Client: The target is a DUF3168 domain-containing protein: MNPYEELFETVIEYCKKTGYSTFDYLPDESQGYPFIMVGDQINNDIYAKDFVTGTSNLTIHVFAEYNYRAEVATIMEQIQQLIPKFITTNHYLFGLTGSSSNILGETADSIQLQHGRLILDFNLR

The starting binder is: GSAYDLSSAKEAAEEYLRILREQGKNPEAEVRKRKNYIIVSFIYKDENGLRKQDFRYPAKRRRSQ

Backbone model:
Amino acid sequence: MNPYEELFETVIEYCKKTGYSTFDYLPDESQGYPFIMVGDQINNDIYAKDFVTGTSNLTIHVFAEYNYRAEVATIMEQIQQLIPKFITTNHYLFGLTGSSSNILGETADSIQLQHGRLILDFNLR
Amino acid sequence: GSAYDLSSAKEAAEEYLRILREQGKNPEAEVRKRKNYIIVSFIYKDENGLRKQDFRYPAKRRRSQ
Repeated sequence: MNPYEELFETVIEYCKKTGYSTFDYLPDESQGYPFIMVGDQINNDIYAKDFVTGTSNLTIHVFAEYNYRAEVATIMEQIQQLIPKFITTNHYLFGLTGSSSNILGETADSIQLQHGRLILDFNLR
Repeated sequence: GSAYDLSSAKEAAEEYLRILREQGKNPEAEVRKRKNYIIVSFIYKDENGLRKQDFRYPAKRRRSQ
């Protein structure tokens, strides 16, 4: 039973509530735009004598065609509005401690895209 | 990250292990592949205690040739 796996799956469910196609893998080029990919996750646990701490950094990716940068921004705003300050998973509680985002243009397989990254920091409570 | 395949994940893990060894942290690492993701895990001690780090990366579907 891994708290960070529970967090990951719970965040996917929030992303699905936007109504956009949401994946936990990078889909092939037949997938239409826009879509959401969740995502890179970096988890840190420290076991000290007097305390245990746990953090998770999770990146949510949003891809759209190049001319739809505003749509990427809107999707990331929708995700951020859905994600609460405190997330209860099946067995754990996480607090959202920070967020940031960026949108960059890129080329993938000869297609020009806008690639949004919504980066969320959580601590295990 | 950009470690979307097993080969890249192993290379990144070896580089990080080398850095941690140079810092005297005596690390251990494991790379695990699942259907949709790759996990690289590290365990080492530092001044604050035992540290565990997991890096999870989405896997790429094979059809993208």

Consultant: All structures and binding effects discussed here are computed, not measured.

Client: With the starting binder as the template, is predicted binding diminished by K52H, P58N and K60M?

Consultant: Yes, greatly. No reliable bound pose emerges. In the template, Lys52 pairs its backbone with target Asp45 and rests on Tyr47, Pro58 nestles against target Tyr25, Met37, Gly39 and Asp40, and Lys60 only grazes target Leu26. Polar asparagine may suit the proline's partly nonpolar site poorly, but the replacements can't be judged separately.

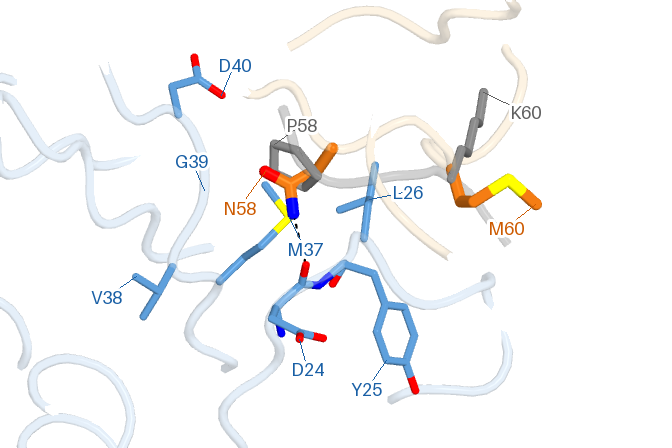
P58N and K60M near target Tyr25, Leu26, Met37, Gly39 and Asp40, with old side chains gray, new ones orange and target residues blue. Throughout, dashed lines are the polar contacts of just the one model drawn; the text follows the consensus of the predictions, so the two can differ.

Client: Quick check on R51W, K52N and Q53T: predicted gain, loss, or wash?

Consultant: Loss. Trp51 still lies against target Ile46 but lacks arginine's hydrogen bond to Asn44, which Thr53 still bonds to, as glutamine did. Asn52 keeps the backbone pairing but leaves target Tyr47, and binder Arg63 leaves target Asp28. The longer Arg51 and Lys52 may simply reach more of the target.

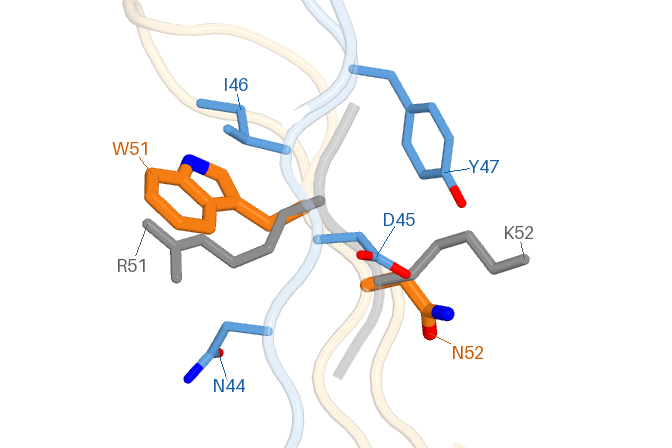
K52N and R51W beside target Asn44, Asp45, Ile46 and Tyr47.

Client: Does F55V make the modelled binder stickier?

Consultant: No, less sticky. Valine touches target Ile42 as phenylalanine did, but probably covers less of that hydrophobic side chain. Binder Tyr4 and Gln53 pick up packing contacts, while Arg63 loses target Asp28.

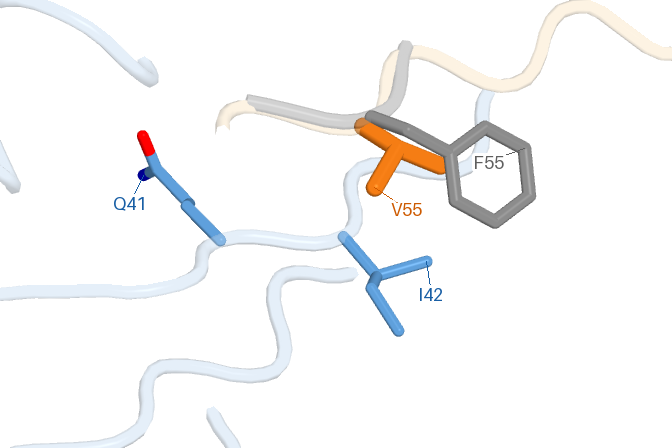
F55V beside target Gln41 and Ile42.

Client: If the binder carried N48D, K52T and S64R, would predicted binding get stronger?

Consultant: No, it would weaken sharply. Thr52 retains lysine's contacts, position 48 still only brushes the target, and 64 makes no lasting contact either way. However, the pose shifts: binder Arg51 and Arg61 lose their hydrogen bonds to target Asn44 and Leu26, and Arg63 leaves target Asp28. Which replacement causes this is unclear.

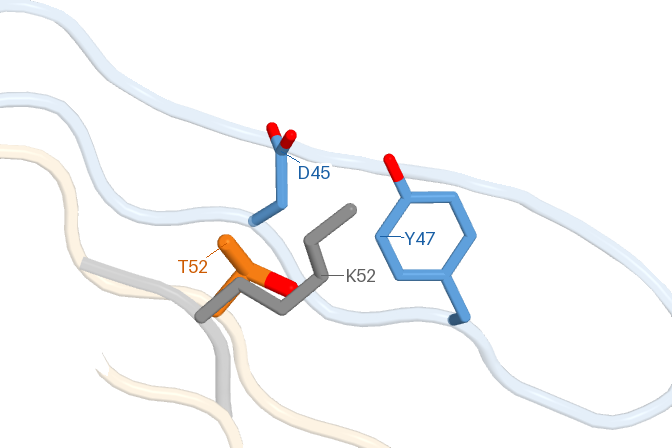
K52T beside target Asp45 and Tyr47.

Client: Do N48D, K52V and Q53F diminish computed binding?

Consultant: Yes, severely, and this design has no dependable pose. Phenylalanine can't supply Gln53's side-chain hydrogen bond to target Asn44, and valine is much shorter than the lysine lying on target Tyr47. Either could matter, as could a new charge at the peripheral position 48.

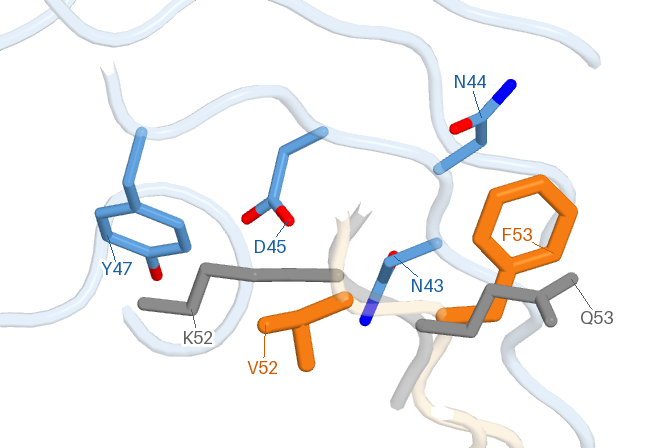
K52V and Q53F near target Asn43, Asn44, Asp45 and Tyr47.

Client: And D54I: gain, loss, or wash in the prediction?

Consultant: Loss. The backbone pairing with target Asn43 survives. Binder Gln53 now presses against target Asn44, but binder Arg51 loses its hydrogen bond there. A hydrophobic side chain may be a poor neighbour for the polar Asn43.

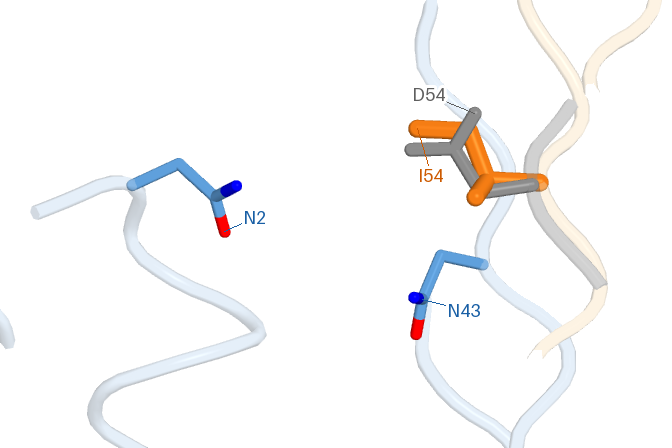
D54I near target Asn2 and Asn43.

Client: Are N48G, Q53R and R61P expected to make the binder stickier?

Consultant: No, far less sticky, with no trustworthy pose. In the binder's loop, Arg61 leans on target Tyr25 and forms a backbone hydrogen bond with Leu26. Proline has no backbone NH to donate and restricts the loop's shape, so it is a suspect. So are the changes to Gln53, which bonds to target Asn44, and the lightly touching Asn48.

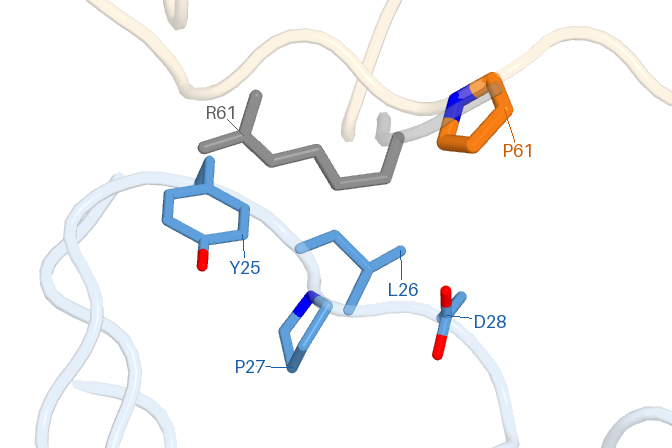
R61P laid onto the template's pose, near target Tyr25, Leu26, Pro27 and Asp28.

Client: Would R61K strengthen predicted binding?

Consultant: No, it would weaken it. Lysine keeps the charge and the contacts with target Tyr25 and Leu26, so those don't explain the drop. Arginine's flat guanidinium group may sit better against the aromatic ring.

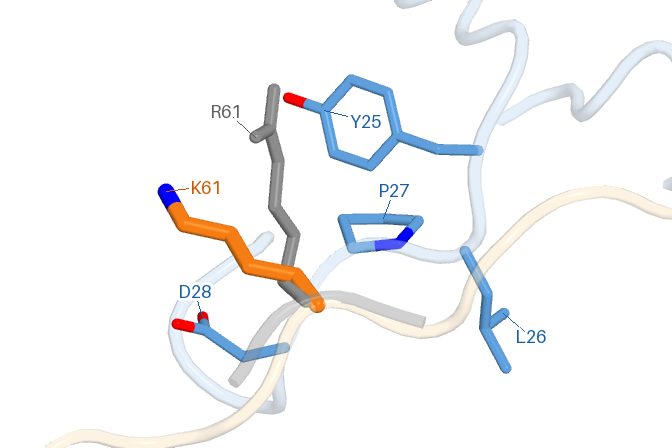
R61K beside target Tyr25, Leu26, Pro27 and Asp28.

Client: Is modelled binding diminished in the Y4W, L50Q, Q53R design?

Consultant: Yes, drastically; no convincing complex forms. Binder Tyr4 only skims the target, whereas Leu50 pairs with target Tyr47's backbone and lies against that residue, and Gln53 bonds to target Asn44. Glutamine at 50 gives up hydrophobic character, and arginine at 53 adds length and charge, but neither is isolated.

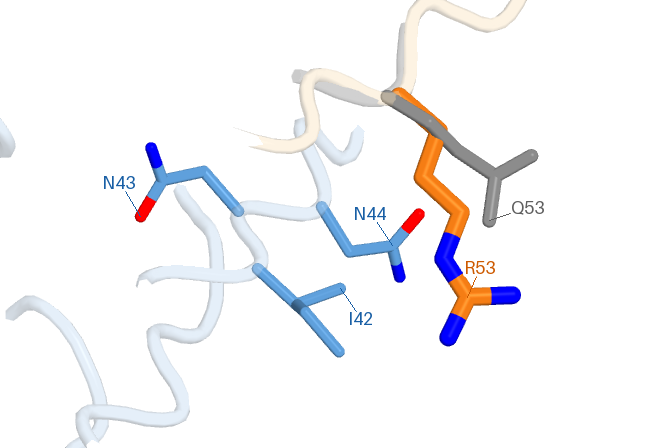
Q53R near target Ile42, Asn43 and Asn44.

Client: What about A59K: computed gain, loss, or wash?

Consultant: Gain, and this design becomes the template. Position 59 keeps its backbone hydrogen bond to target Leu26. Binder Arg56 and Lys60 settle against target Gln41 and Leu26 respectively, while Arg51 loses its bond to target Asn44 and Pro58 leaves target Tyr25. The lysine side chain gains no partner, so the benefit may come from loop adjustment or attraction to this acidic target.

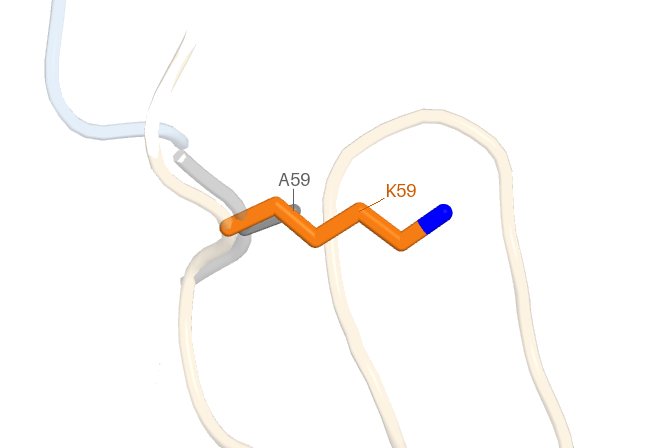
A59K, with no target residue close enough to be drawn.

Client: Do L50I, F55L and R61H make it stickier in the model?

Consultant: No, much less sticky. Ile50 keeps the backbone pairing with target Tyr47 but no longer packs against it. Leu55 still touches target Ile42. His61 holds target Tyr25 and Leu26 but misses Pro27, which arginine reaches in this template. Thinner packing overall is a plausible cause.

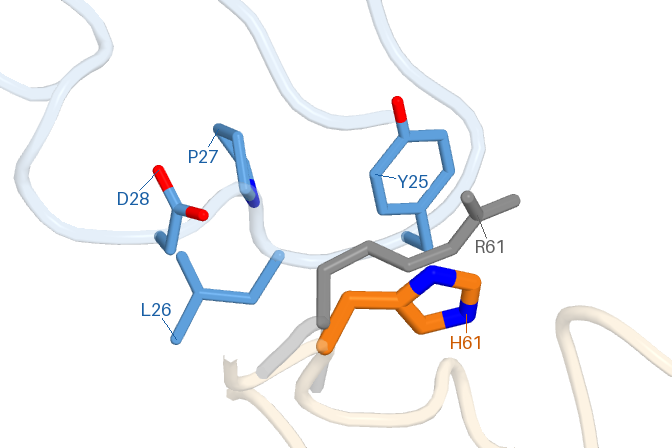
R61H beside target Tyr25, Leu26, Pro27 and Asp28.

Client: If the binder carried N36Y, R62F and R63Y, would computed binding get stronger?

Consultant: No, it would fall steeply, leaving no credible pose. Binder Asn36 hydrogen-bonds to target Asp24 and fits against Tyr25, where a bulky ring may not. Arg63 touches target Asp28 and Arg62 grazes it, so replacing them also removes positive charge beside an acidic loop.

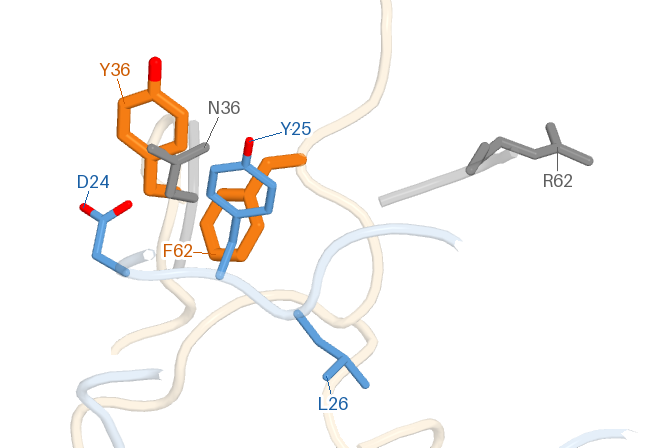
R62F and N36Y laid onto the template's pose, near target Asp24, Tyr25 and Leu26.

Client: Do K25Y, K45F and D54Q diminish predicted binding?

Consultant: No, they enhance it, and all are carried into the new template. Gln54 keeps the backbone pairing with target Asn43 and adds a further hydrogen bond to it, while binder Arg51 regains its bond to target Asn44. Neutral, polar glutamine suits an asparagine partner. Binder positions 25 and 45 make no steady contact before or after, though they could contribute indirectly.

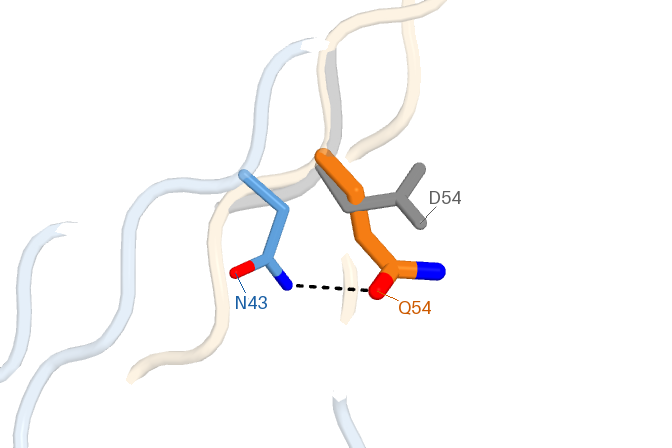
D54Q beside target Asn43.

Client: G1Q, Y16K and A29M: is the forecast gain, loss, or wash?

Consultant: Gain, so the template takes these too. The contacts don't explain it. Gly1 brushed target Asp40, none of the new residues touches the target consistently, and binder Arg56 loses a salt bridge it had with target Asp24. An effect on the binder's own fold is possible.

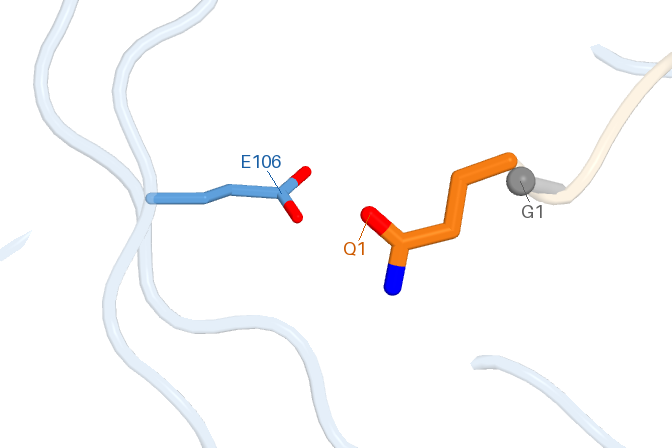
G1Q near target Glu106.

Client: Are F55M, R56Q and R61E predicted to make the binder stickier?

Consultant: No, far less sticky. Met55 still touches target Ile42. Gln56 keeps the backbone pairing with target Gln41 but loses arginine's packing against Phe8 and Gln41. Glu61 retains the earlier contacts and adds target Pro27 and a hydrogen bond to Asp28's backbone, yet brings its negative charge close to that aspartate. Repulsion and lost packing may outweigh the additions, including binder Tyr37's new contacts with target Phe8 and Asp24.

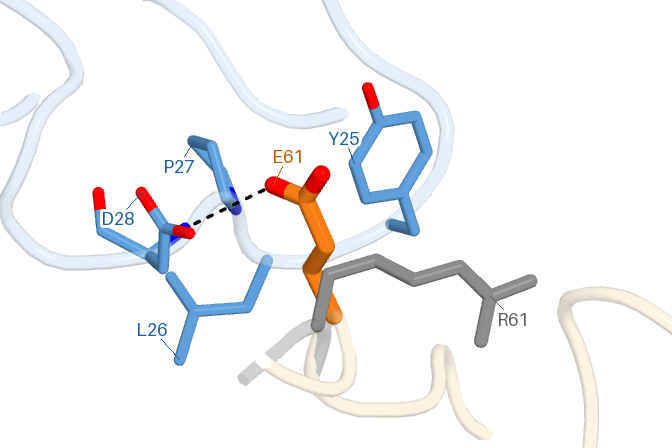
R61E beside target Tyr25, Leu26, Pro27 and Asp28.

Client: Would D46N, L50Y and K60R strengthen modelled binding?

Consultant: No, they would weaken it greatly. Tyr50 touches target Tyr47 but loses leucine's backbone pairing. Binder Lys52 also leaves that tyrosine, and Arg51 loses its bond to target Asn44, suggesting that this end of the strand loosens. Position 46 still has no steady contact, and Arg60 rests on target Leu26 as lysine did.

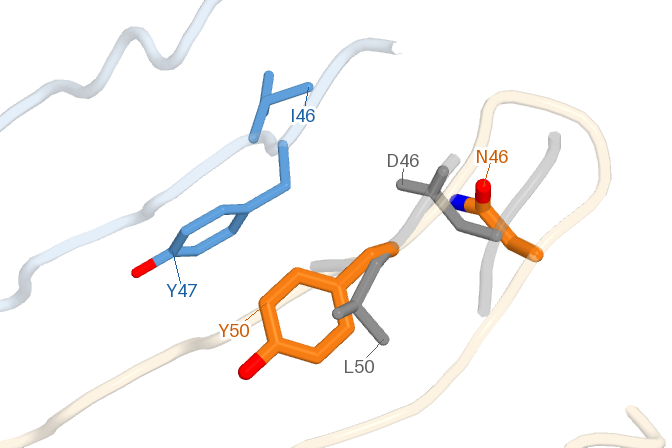
L50Y and D46N near target Ile46 and Tyr47.

Client: Which design comes out best, and what does this target want?

Consultant: The one carrying G1Q, Y16K, K25Y, A29M, K45F, D54Q and A59K. It is predicted to bind far better than the start, with a confidently modelled interface: QSAYDLSSAKEAAEEKLRILREQGYNPEMEVRKRKNYIIVSFIYFDENGLRKQQFRYPKKRRRSQ

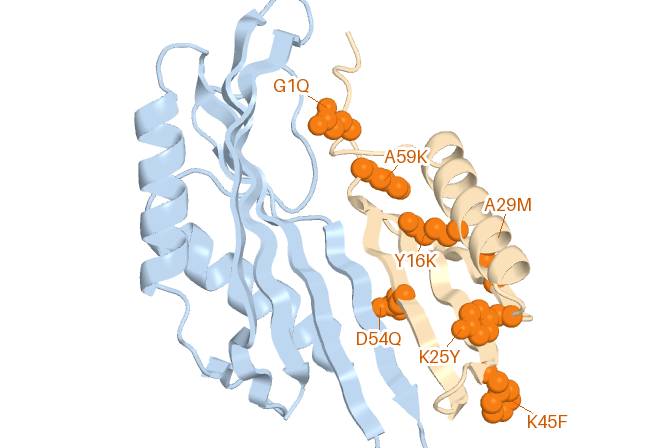
The final complex, with the target pale blue, the binder pale orange and side chains that differ from the start as orange spheres.

Consultant: The predictions favor a binder strand whose positions 50, 52, 54 and 56 pair backbones with target Tyr47, Asp45, Asn43 and Gln41. Along it, they favor Leu50 and Lys52 against target Tyr47, polar side chains at 51, 53 and 54 for target Asn44 and Asn43, a large hydrophobic Phe55 on target Ile42, and a long Arg56 reaching target Phe8.

Beyond the strand, they favor compact Pro58 against target Met37, small polar Asn36 at target Asp24, and a basic loop whose Lys59 and Arg61 bond to target Leu26's backbone.

Replacements to avoid are valine at 55, isoleucine at 54 and even lysine at 61, each predicted to weaken binding alone. The evidence against negative charge near target Asp28, proline at 61 and replacing Leu50 or Lys52 is less certain, because it comes only from combined replacements.